An antibody Fv against the cell division protein SepF

The site on SepF poses a problem of mixed chemistry. Nonpolar side chains from a helix and neighbouring strands lie among lysines, arginines and aspartates, so a binder has to cover a greasy surface while leaving the nearby charges paired or in water. Here the binder is an antibody Fv, with a heavy chain (HC) and a light chain (LC), each numbered sequentially. Nothing has been measured: every structure is a prediction, and every judgement of binding is inferred from one.

Target sequence: MFNKIFSKKKEEEPKIEEFTEVPQEEEGKKVNIMIEKLEGLVDTDPIIKKVKEGNIVLAHIKNLRENNMEELKQSIGKIRTYTANMKGDVVGVGDEWLVVAPPSVEIKRN

Starting design: VH: EVQLVESGGGLIQPGGSLRLSCVVSGFNIKSYEMSWIRQAPGKGLEWVSVIIFISLDLYADSVKGRFTISRDSSQNTLYLQMNSLRAEDTAVYYCARERGPLDAWGQGTLVTVSS VL: DIQMTQSPSPLSASVGDRVTITCQASQDISNLLNWYQQKPGKAPKLLIHDMDELHAGVPSRFSGSGSGTDFTFTISSLQPEDIATYYCQQSVLLYTTFGGGTKVEIK

Folding the sequences together gives this model.
């Protein structure tokens, strides 16, 4: 119970022991790239949630494309609708991958 | 600058076939959704077909089984193969670039299906 | 299967008038509604996307509002070059549907 917050290190200094305080607002702006499988409509909600949380998702669609084209169409439609609502973006790469990006990430097309 | 140029329209008898082409420049056709939209004389806009990935194509009910959308990414060209044409297919056919909104359109090509 | 109903059609107004066109969707489409202008003999062009975002180069007298099922397109002060037919379009699904169009004419 003692909490002397303090260190905000202000100075520098001794940088010895307590040293690394818990980073409070470090600007660790790491953006995760998450590799997922889209194998059915049930996989869409987890993908959308990860994108809402600021992650890029690469979703492998090969199995669904080969086994159930109608469910693939529904799944891609749902993902595209939700990413459009959040001002994100989605594009296909090759014939097997979907790249889904949050609004903080711009997909550049050439 | 983005350009889309359709061609291949003309006069054809019912039951005939035509292939429309849309050559695009200023962007890579495989990076975007591509659509065909048609407009019968004096009427509104009607969506016909879209292709979003290499093999994911969708069609309006009125053209399913008769029309096929495709693209050739090496030539940056979109196609619409139209078979078993009917009088009600008479329209100006536009190709358009889509990402939700249709943000670039060609000038259209007229298809007239008449005896 | 989302039907889009536009009104009025047609619409006559004088230069300088505020013009309002409405679009109603048969089900909730959130803000995924776009507006197009088509002048005679020309292809349509995008004016407003995602309900209220002006497309690049579009004059600020054009605006959009609404949400859900009811949407409004407004020209704040009609100019002679705004004579055209205006279409709404839903972009919720992989396929799209357009409203029937509203032809705007000068009185």
């Amino acid at each position: 119970m003692f909490n002397k917050i303090f260190s905000k290190k202000k100075e520098e200094e001794p940088k010895i022991e307590e040293f690394t305080e818990v980073p409070q607002e470090e600007e660790g702006k790491k953006v995760n790239i998450m590799i997922e499988k889209l194998e059915g409509l049930v996989d869409t909600d987890p993908i959308i949630k990860k994108v809402k949380e600021g992650n890029i998702v690469l979703a492998h669609i090969k199995n669904l494309r080969e086994n159930n084209m109608e469910e693939l169409k529904q799944s891609i439609g749902k993902i595209r609708t939700y990413t459009a609502n959040m001002k994100g973006d989605v594009v296909g790469v090759g014939d097997e991958w979907l790249v889904v990006a949050p609004p903080s990430v711009e997909i550049k097309r050439n | 600058e983005v350009q889309l140029v359709e061609s291949g329209g003309g006069l054809i008898q019912p039951g005939g076939s035509l292939r429309l082409s849309c050559v695009v420049s200023g962007f890579n056709i495989k990076s975007y959704e591509m659509s065909w939209i048609r407009q019968a004389p004096g009427k509104g806009l009607e969506w016909v077909s879209v292709i979003i990935f290499i093999s994911l194509d969708l069609y309006a009910d009125s053209v399913k089984g008769r029309f096929t959308i495709s693209r050739d990414s090496s030539q940056n060209t979109l196609y619409l193969q139209m078979n078993s044409l009917r009088a009600e297919d008479t329209a100006v056919y536009y190709c358009a670039r889509e990402r939700g909104p249709l943000d670039a359109w060609g000038q259209g090509t007229l298809v007239t299906v008449s005896s | 299967d989302i039907q889009m109903t536009q009104s009025p059609s047609p619409l006559s107004a004088s230069v300088g008038d505020r013009v309002t066109i409405t679009c109603q969707a048969s089900q909730d489409i959130s803000n995924l509604l776009n507006w197009y202008q088509q002048k005679p003999g020309k292809a349509p062009k995008l004016l407003i996307h995602d309900m209220d975002e002006l497309h690049a180069g579009v004059p600020s007298r054009f605006s959009g509002s609404g949400s859900g099922t009811d949407f409004t397109f407004t020209i704040s002060s009609l100019q002679p070059e705004d004579i055209a037919t205006y279409y709404c379009q839903q972009s919720v699904l992989l396929y799209t549907t357009f409203g029937g169009g509203t032809k705007v004419e000068i009185k």

In the starting model, HC Phe53 rests against the target's strands, and HC Leu56 against its helix. HC Glu33 and Glu98 form salt bridges with target Arg80, HC Arg99 with target Asp89, and LC Glu53 with target Lys87. Each variant is built on the best design so far and compared with it.

With HC S55T introduced, predicted affinity falls sharply. Ser55, in CDR-H2, only grazes target Arg65, whereas threonine forms a hydrogen bond to it. The contacts do not explain the loss, though a β-branched residue may suit this loop position poorly. Serine stays.

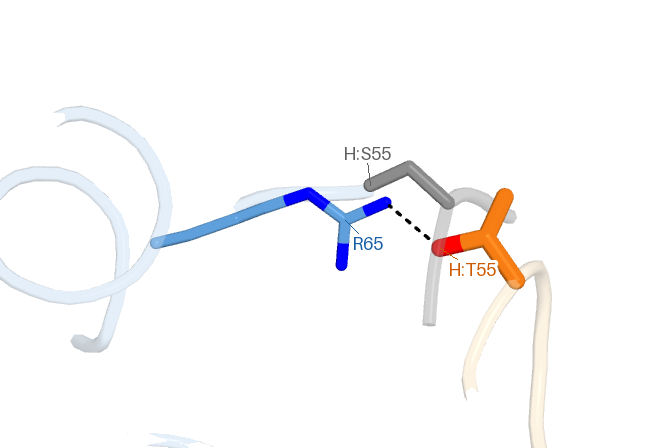
HC S55T beside target Arg65, with the old side chain gray, the new one orange and the target's residues blue. Here and below, any dashes link polar atoms that lie close in one sampled model; some don't hold up in repeat predictions, and the text doesn't count them.

The variant with HC S31L and HC L56I shows a gain in predicted affinity. In CDR-H1, Leu31 keeps the serine's contact and backbone hydrogen bond with target Arg109 and also reaches target Val91. Ile56 stays against target Lys73 but exchanges Met69 for Leu72. Better nonpolar packing is a plausible cause, though the credit cannot be divided. Both replacements are carried forward.

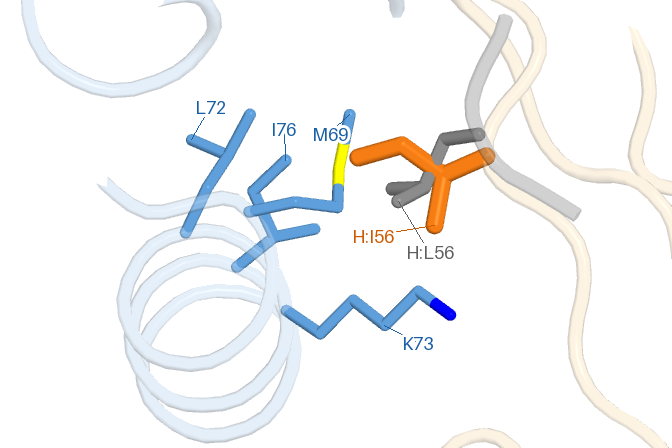
HC L56I with target Met69, Leu72, Lys73 and Ile76.

Together, HC N28E and HC I56L weaken predicted binding. Position 28 only brushes target Asn110 with either side chain. The restored Leu56 shifts from target Leu72 back to Met69, and HC Leu31 loses target Val91. This hints that isoleucine fits the helix better, but the glutamate may also contribute. Neither is kept.

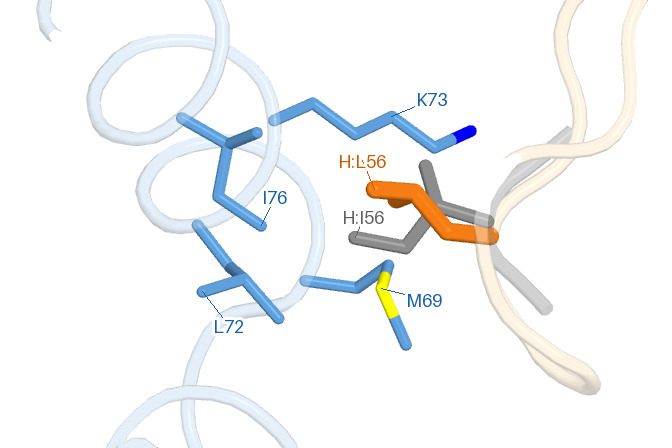
HC I56L with target Met69, Leu72, Lys73 and Ile76.

For HC R99N with LC S30T, modelled binding is essentially unaffected. Arg99, in CDR-H3, pairs with target Asp89 but also lies against the like-charged Arg109. Asparagine gives up attraction and repulsion alike, which may cancel. LC Thr30 keeps the serine's hydrogen bond to target Asn85 and sits closer against that residue. The pair is not adopted.

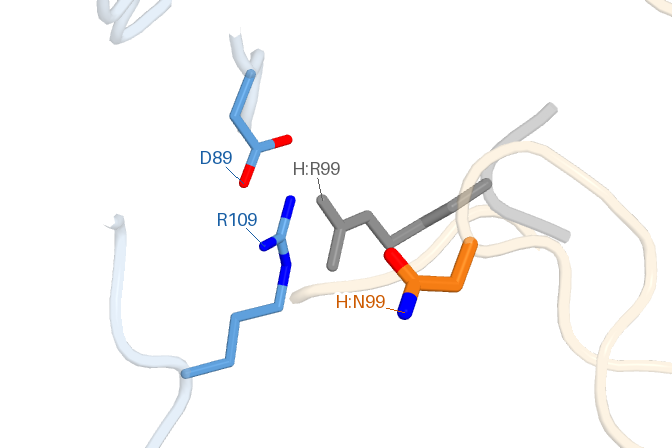
HC R99N with target Asp89 and Arg109.

HC Y32L and HC F53L come next, and predicted affinity is far worse. Tyr32 lies against target Arg109, and Phe53 covers target Ile76, Val90, Val91, Gly92 and Leu98. With both rings removed, the model finds no reliable placement for the binder, so new contacts cannot be read. Both rings remain.

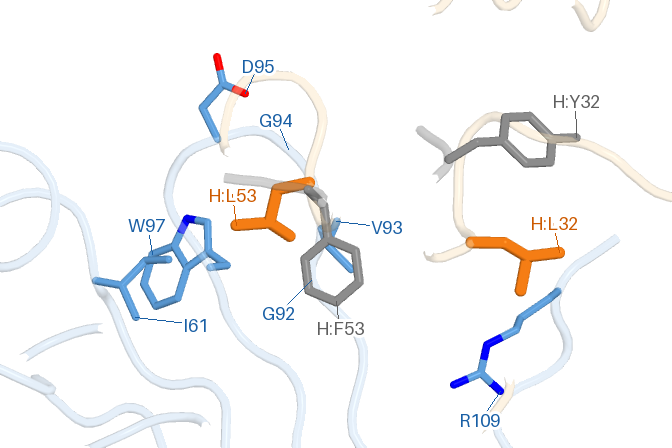
HC F53L and HC Y32L with target Ile61, Gly92 to Asp95, Trp97 and Arg109.

With HC I54K introduced, computed affinity falls. Ile54 sits among target Ile61, Ile76, Gly92, Asp95 and Leu98, with a backbone hydrogen bond to Arg65. Lysine retains only Asp95, forming a salt bridge, and the LC Leu93 backbone loses its hydrogen bond to target Arg80. The ion pair apparently cannot repay the loss of nonpolar contact, and the replacement is dropped.

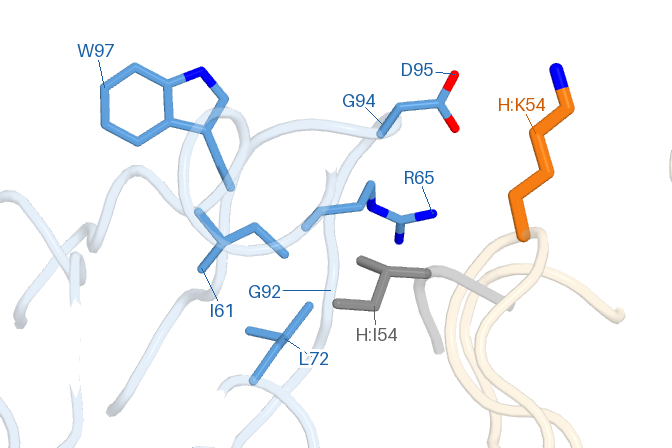
HC I54K with target Ile61, Arg65, Leu72, Gly92 and Asp95.

The variant with HC F53L alone shows no real change in predicted affinity. Leucine holds target Val90, Val91 and Leu98 while releasing Ile76 and Gly92, and small contacts nearby are gained and lost. Position 53 thus seems not to need a ring, and the earlier collapse points to Y32L, alone or in combination. Phe53 stays for now.

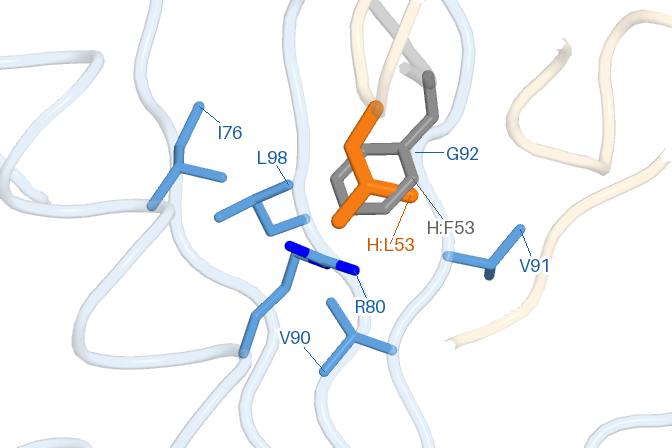
HC F53L with target Ile76, Arg80, Val90, Val91, Gly92 and Leu98.

LC I29L with LC S91T has no clear effect on modelled binding. Neither residue at position 29 makes lasting contact with SepF, and both serine and threonine at 91 only skim target Arg80. These conservative replacements leave the interface much as it was and are not retained.

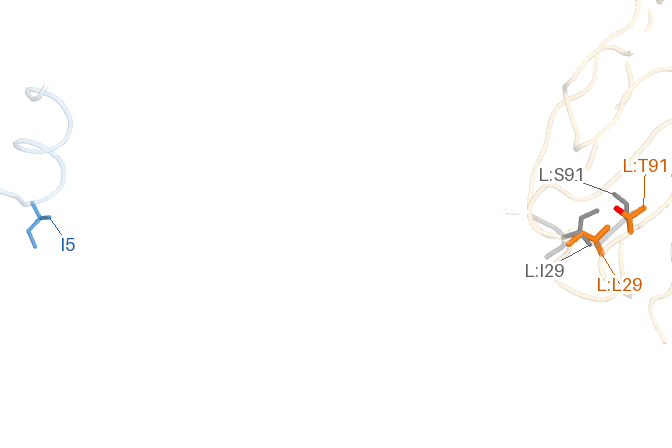
LC S91T and LC I29L, shown with target Ile5.

For HC I54F, the prediction is improved binding. Phenylalanine keeps the isoleucine's contacts with target Ile61, Ile76, Gly92, Asp95 and Leu98 and extends to Glu96 and Trp97. The larger ring probably fills this hollow more completely, outweighing the loss of the backbone hydrogen bond to target Arg65 and of the contact between HC Leu31 and target Val91. Phe54 joins the best design so far.

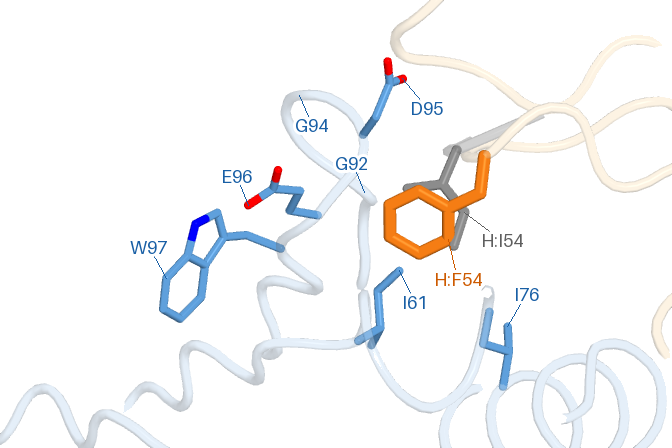
HC I54F with target Ile61, Ile76, Gly92, Asp95, Glu96 and Trp97.

When HC F54Y is paired with LC L32V, predicted affinity worsens. Tyrosine forms hydrogen bonds to the target backbone at Val93, Gly94 and Trp97, but loses the phenylalanine's contact with Ile76 and Leu98, among others. The shorter LC Val32 hardly reaches target Ala84, which leucine covers. Backbone hydrogen bonds from LC Val92 and Leu93 to the target helix also disappear. Either replacement could be responsible, and neither is kept.

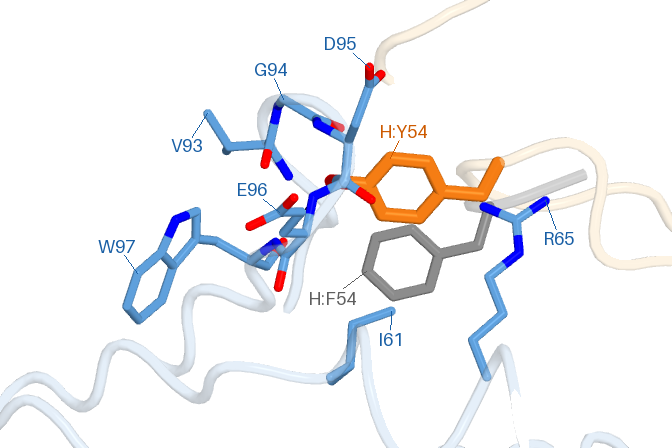
HC F54Y with target Ile61, Arg65 and Val93 to Trp97.

With HC F54Y and LC L93V introduced, computed affinity falls. Tyrosine again bonds to the target backbone and leaves Ile76 and Leu98, while LC Val93 lacks the leucine's backbone hydrogen bond to target Arg80. Tyrosine is never tested alone, but its presence in both losses suggests that satisfying the hydroxyl draws the ring off the nonpolar surface. This pair is also set aside.

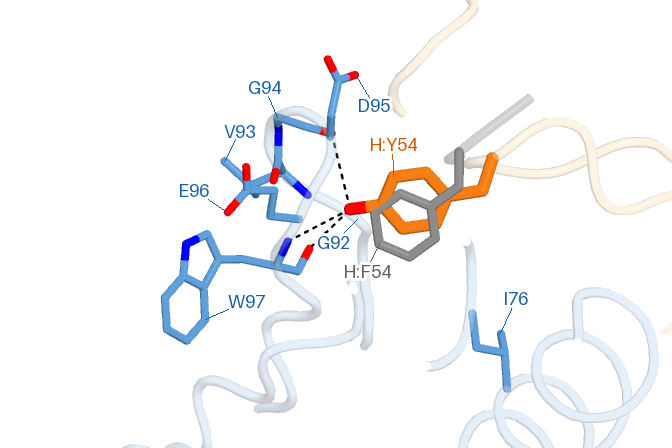
HC F54Y with target Ile76 and Gly92 to Trp97.

The variant with HC F53M and HC L58D shows a gain in expected affinity. Flexible methionine keeps target Ile76, Val90, Val91 and Gly92, giving up Leu98. Leu58 has no lasting contact, whereas aspartate lies against target Lys73 and forms a salt bridge with it. HC Leu31 also regains target Val91, and HC Ile56 reaches target Ile76. The ion pair is an attractive explanation, but it is not tested separately. Both replacements are carried forward.

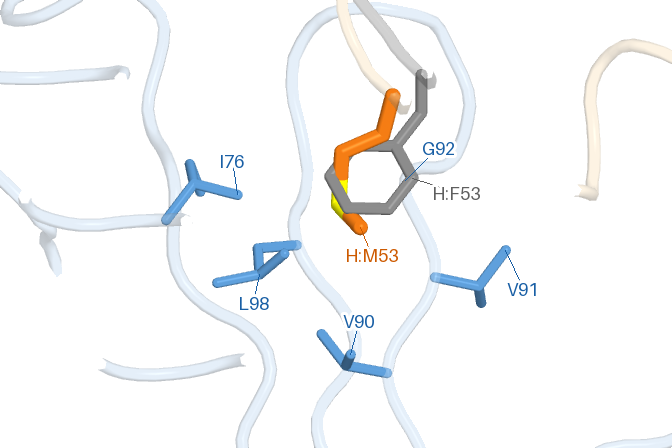
HC F53M with target Ile76, Val90, Val91, Gly92 and Leu98.

HC L31D with HC D58E weakens predicted binding. Asp31 preserves the contacts with target Arg109 but loses Val91. The longer Glu58 still pairs with target Lys73, yet no longer nestles against it, and a salt bridge between HC Lys30 and target Asp95 disappears. Lost packing at either position may be the cost. Leu31 and Asp58 stay.

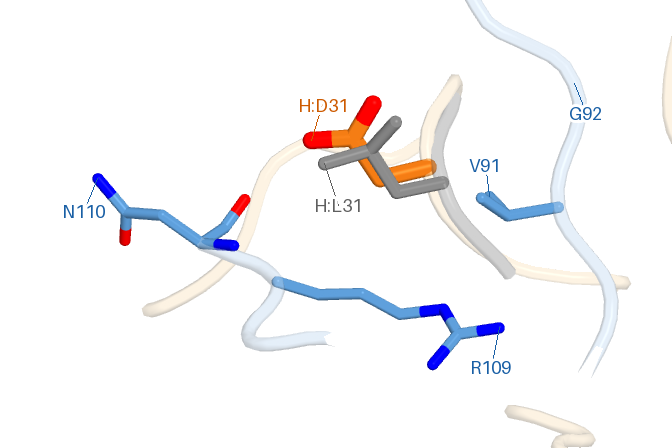
HC L31D with target Val91, Gly92, Arg109 and Asn110.

For LC S30G, modelled binding is about unchanged. Glycine loses the serine's hydrogen bond to target Asn85, but LC Asn31 gains a backbone hydrogen bond to the same residue, which may compensate. Serine is retained.

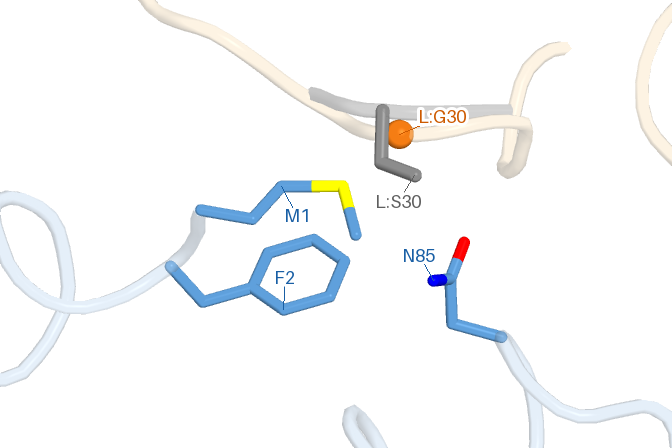
LC S30G with target Met1, Phe2 and Asn85.

With HC Y32F and LC S30Y, predicted affinity worsens. HC Phe32 lies against target Arg109 as tyrosine does. LC Tyr30 trades the hydrogen bond to target Asn85 for packing against Thr81 and Asn85, while HC Leu31 loses target Val91 and HC Ile56 loses target Ile76. Since glycine is tolerated at LC 30, added bulk there or the missing hydroxyl at HC 32 seems a likelier cause than the lost bond. Neither replacement is kept.

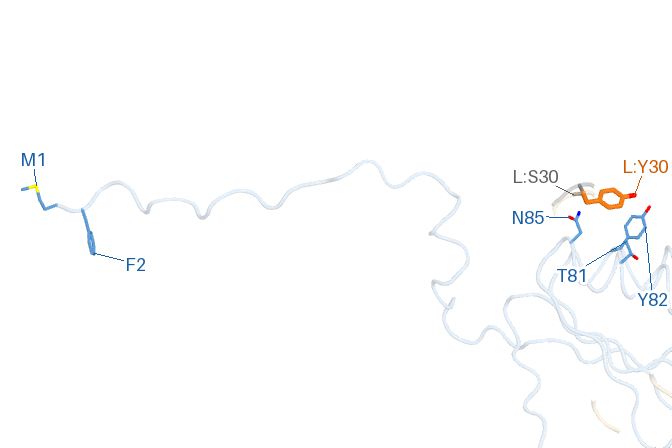
LC S30Y with target Met1, Phe2, Thr81, Tyr82 and Asn85.

The best design overall carries HC S31L, F53M, I54F, L56I and L58D, with the LC unchanged. Its interface is modelled with confidence, and it is predicted to bind far better than the starting design.

Final design: VH: EVQLVESGGGLIQPGGSLRLSCVVSGFNIKLYEMSWIRQAPGKGLEWVSVIIMFSIDDYADSVKGRFTISRDSSQNTLYLQMNSLRAEDTAVYYCARERGPLDAWGQGTLVTVSS VL: DIQMTQSPSPLSASVGDRVTITCQASQDISNLLNWYQQKPGKAPKLLIHDMDELHAGVPSRFSGSGSGTDFTFTISSLQPEDIATYYCQQSVLLYTTFGGGTKVEIK

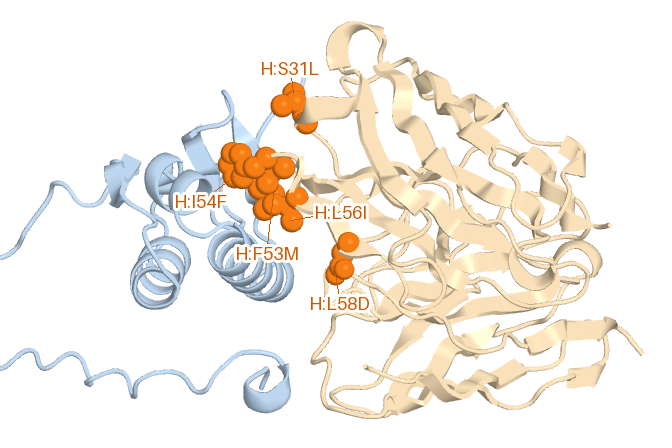
The whole final complex, with the target pale blue, the binder pale orange and the side chains that differ from the start as orange spheres.

The predictions favor a nonpolar core supplied by CDR-H2 and edged with matched charges. The clearest preference is for phenylalanine at HC 54, among target Ile61, Ile76, Trp97 and Leu98. HC 53 accepts methionine, leucine or phenylalanine over target Val90 and Val91. On evidence from paired replacements, the models also favor isoleucine at HC 56 against target Leu72, leucine at HC 31 against Val91, and aspartate at HC 58 beside Lys73. Tyrosine is best left at HC 32 against target Arg109, and the final model keeps HC Glu33 and Glu98 on target Arg80 and LC Glu53 on target Lys87, although those acids are never varied.

The predictions disfavor threonine at HC 55, lysine and probably tyrosine at HC 54, and possibly bulk at LC 30, where small residues are tolerated. At this site, a new hydrogen bond or salt bridge appears to be a poor trade when it costs nonpolar packing.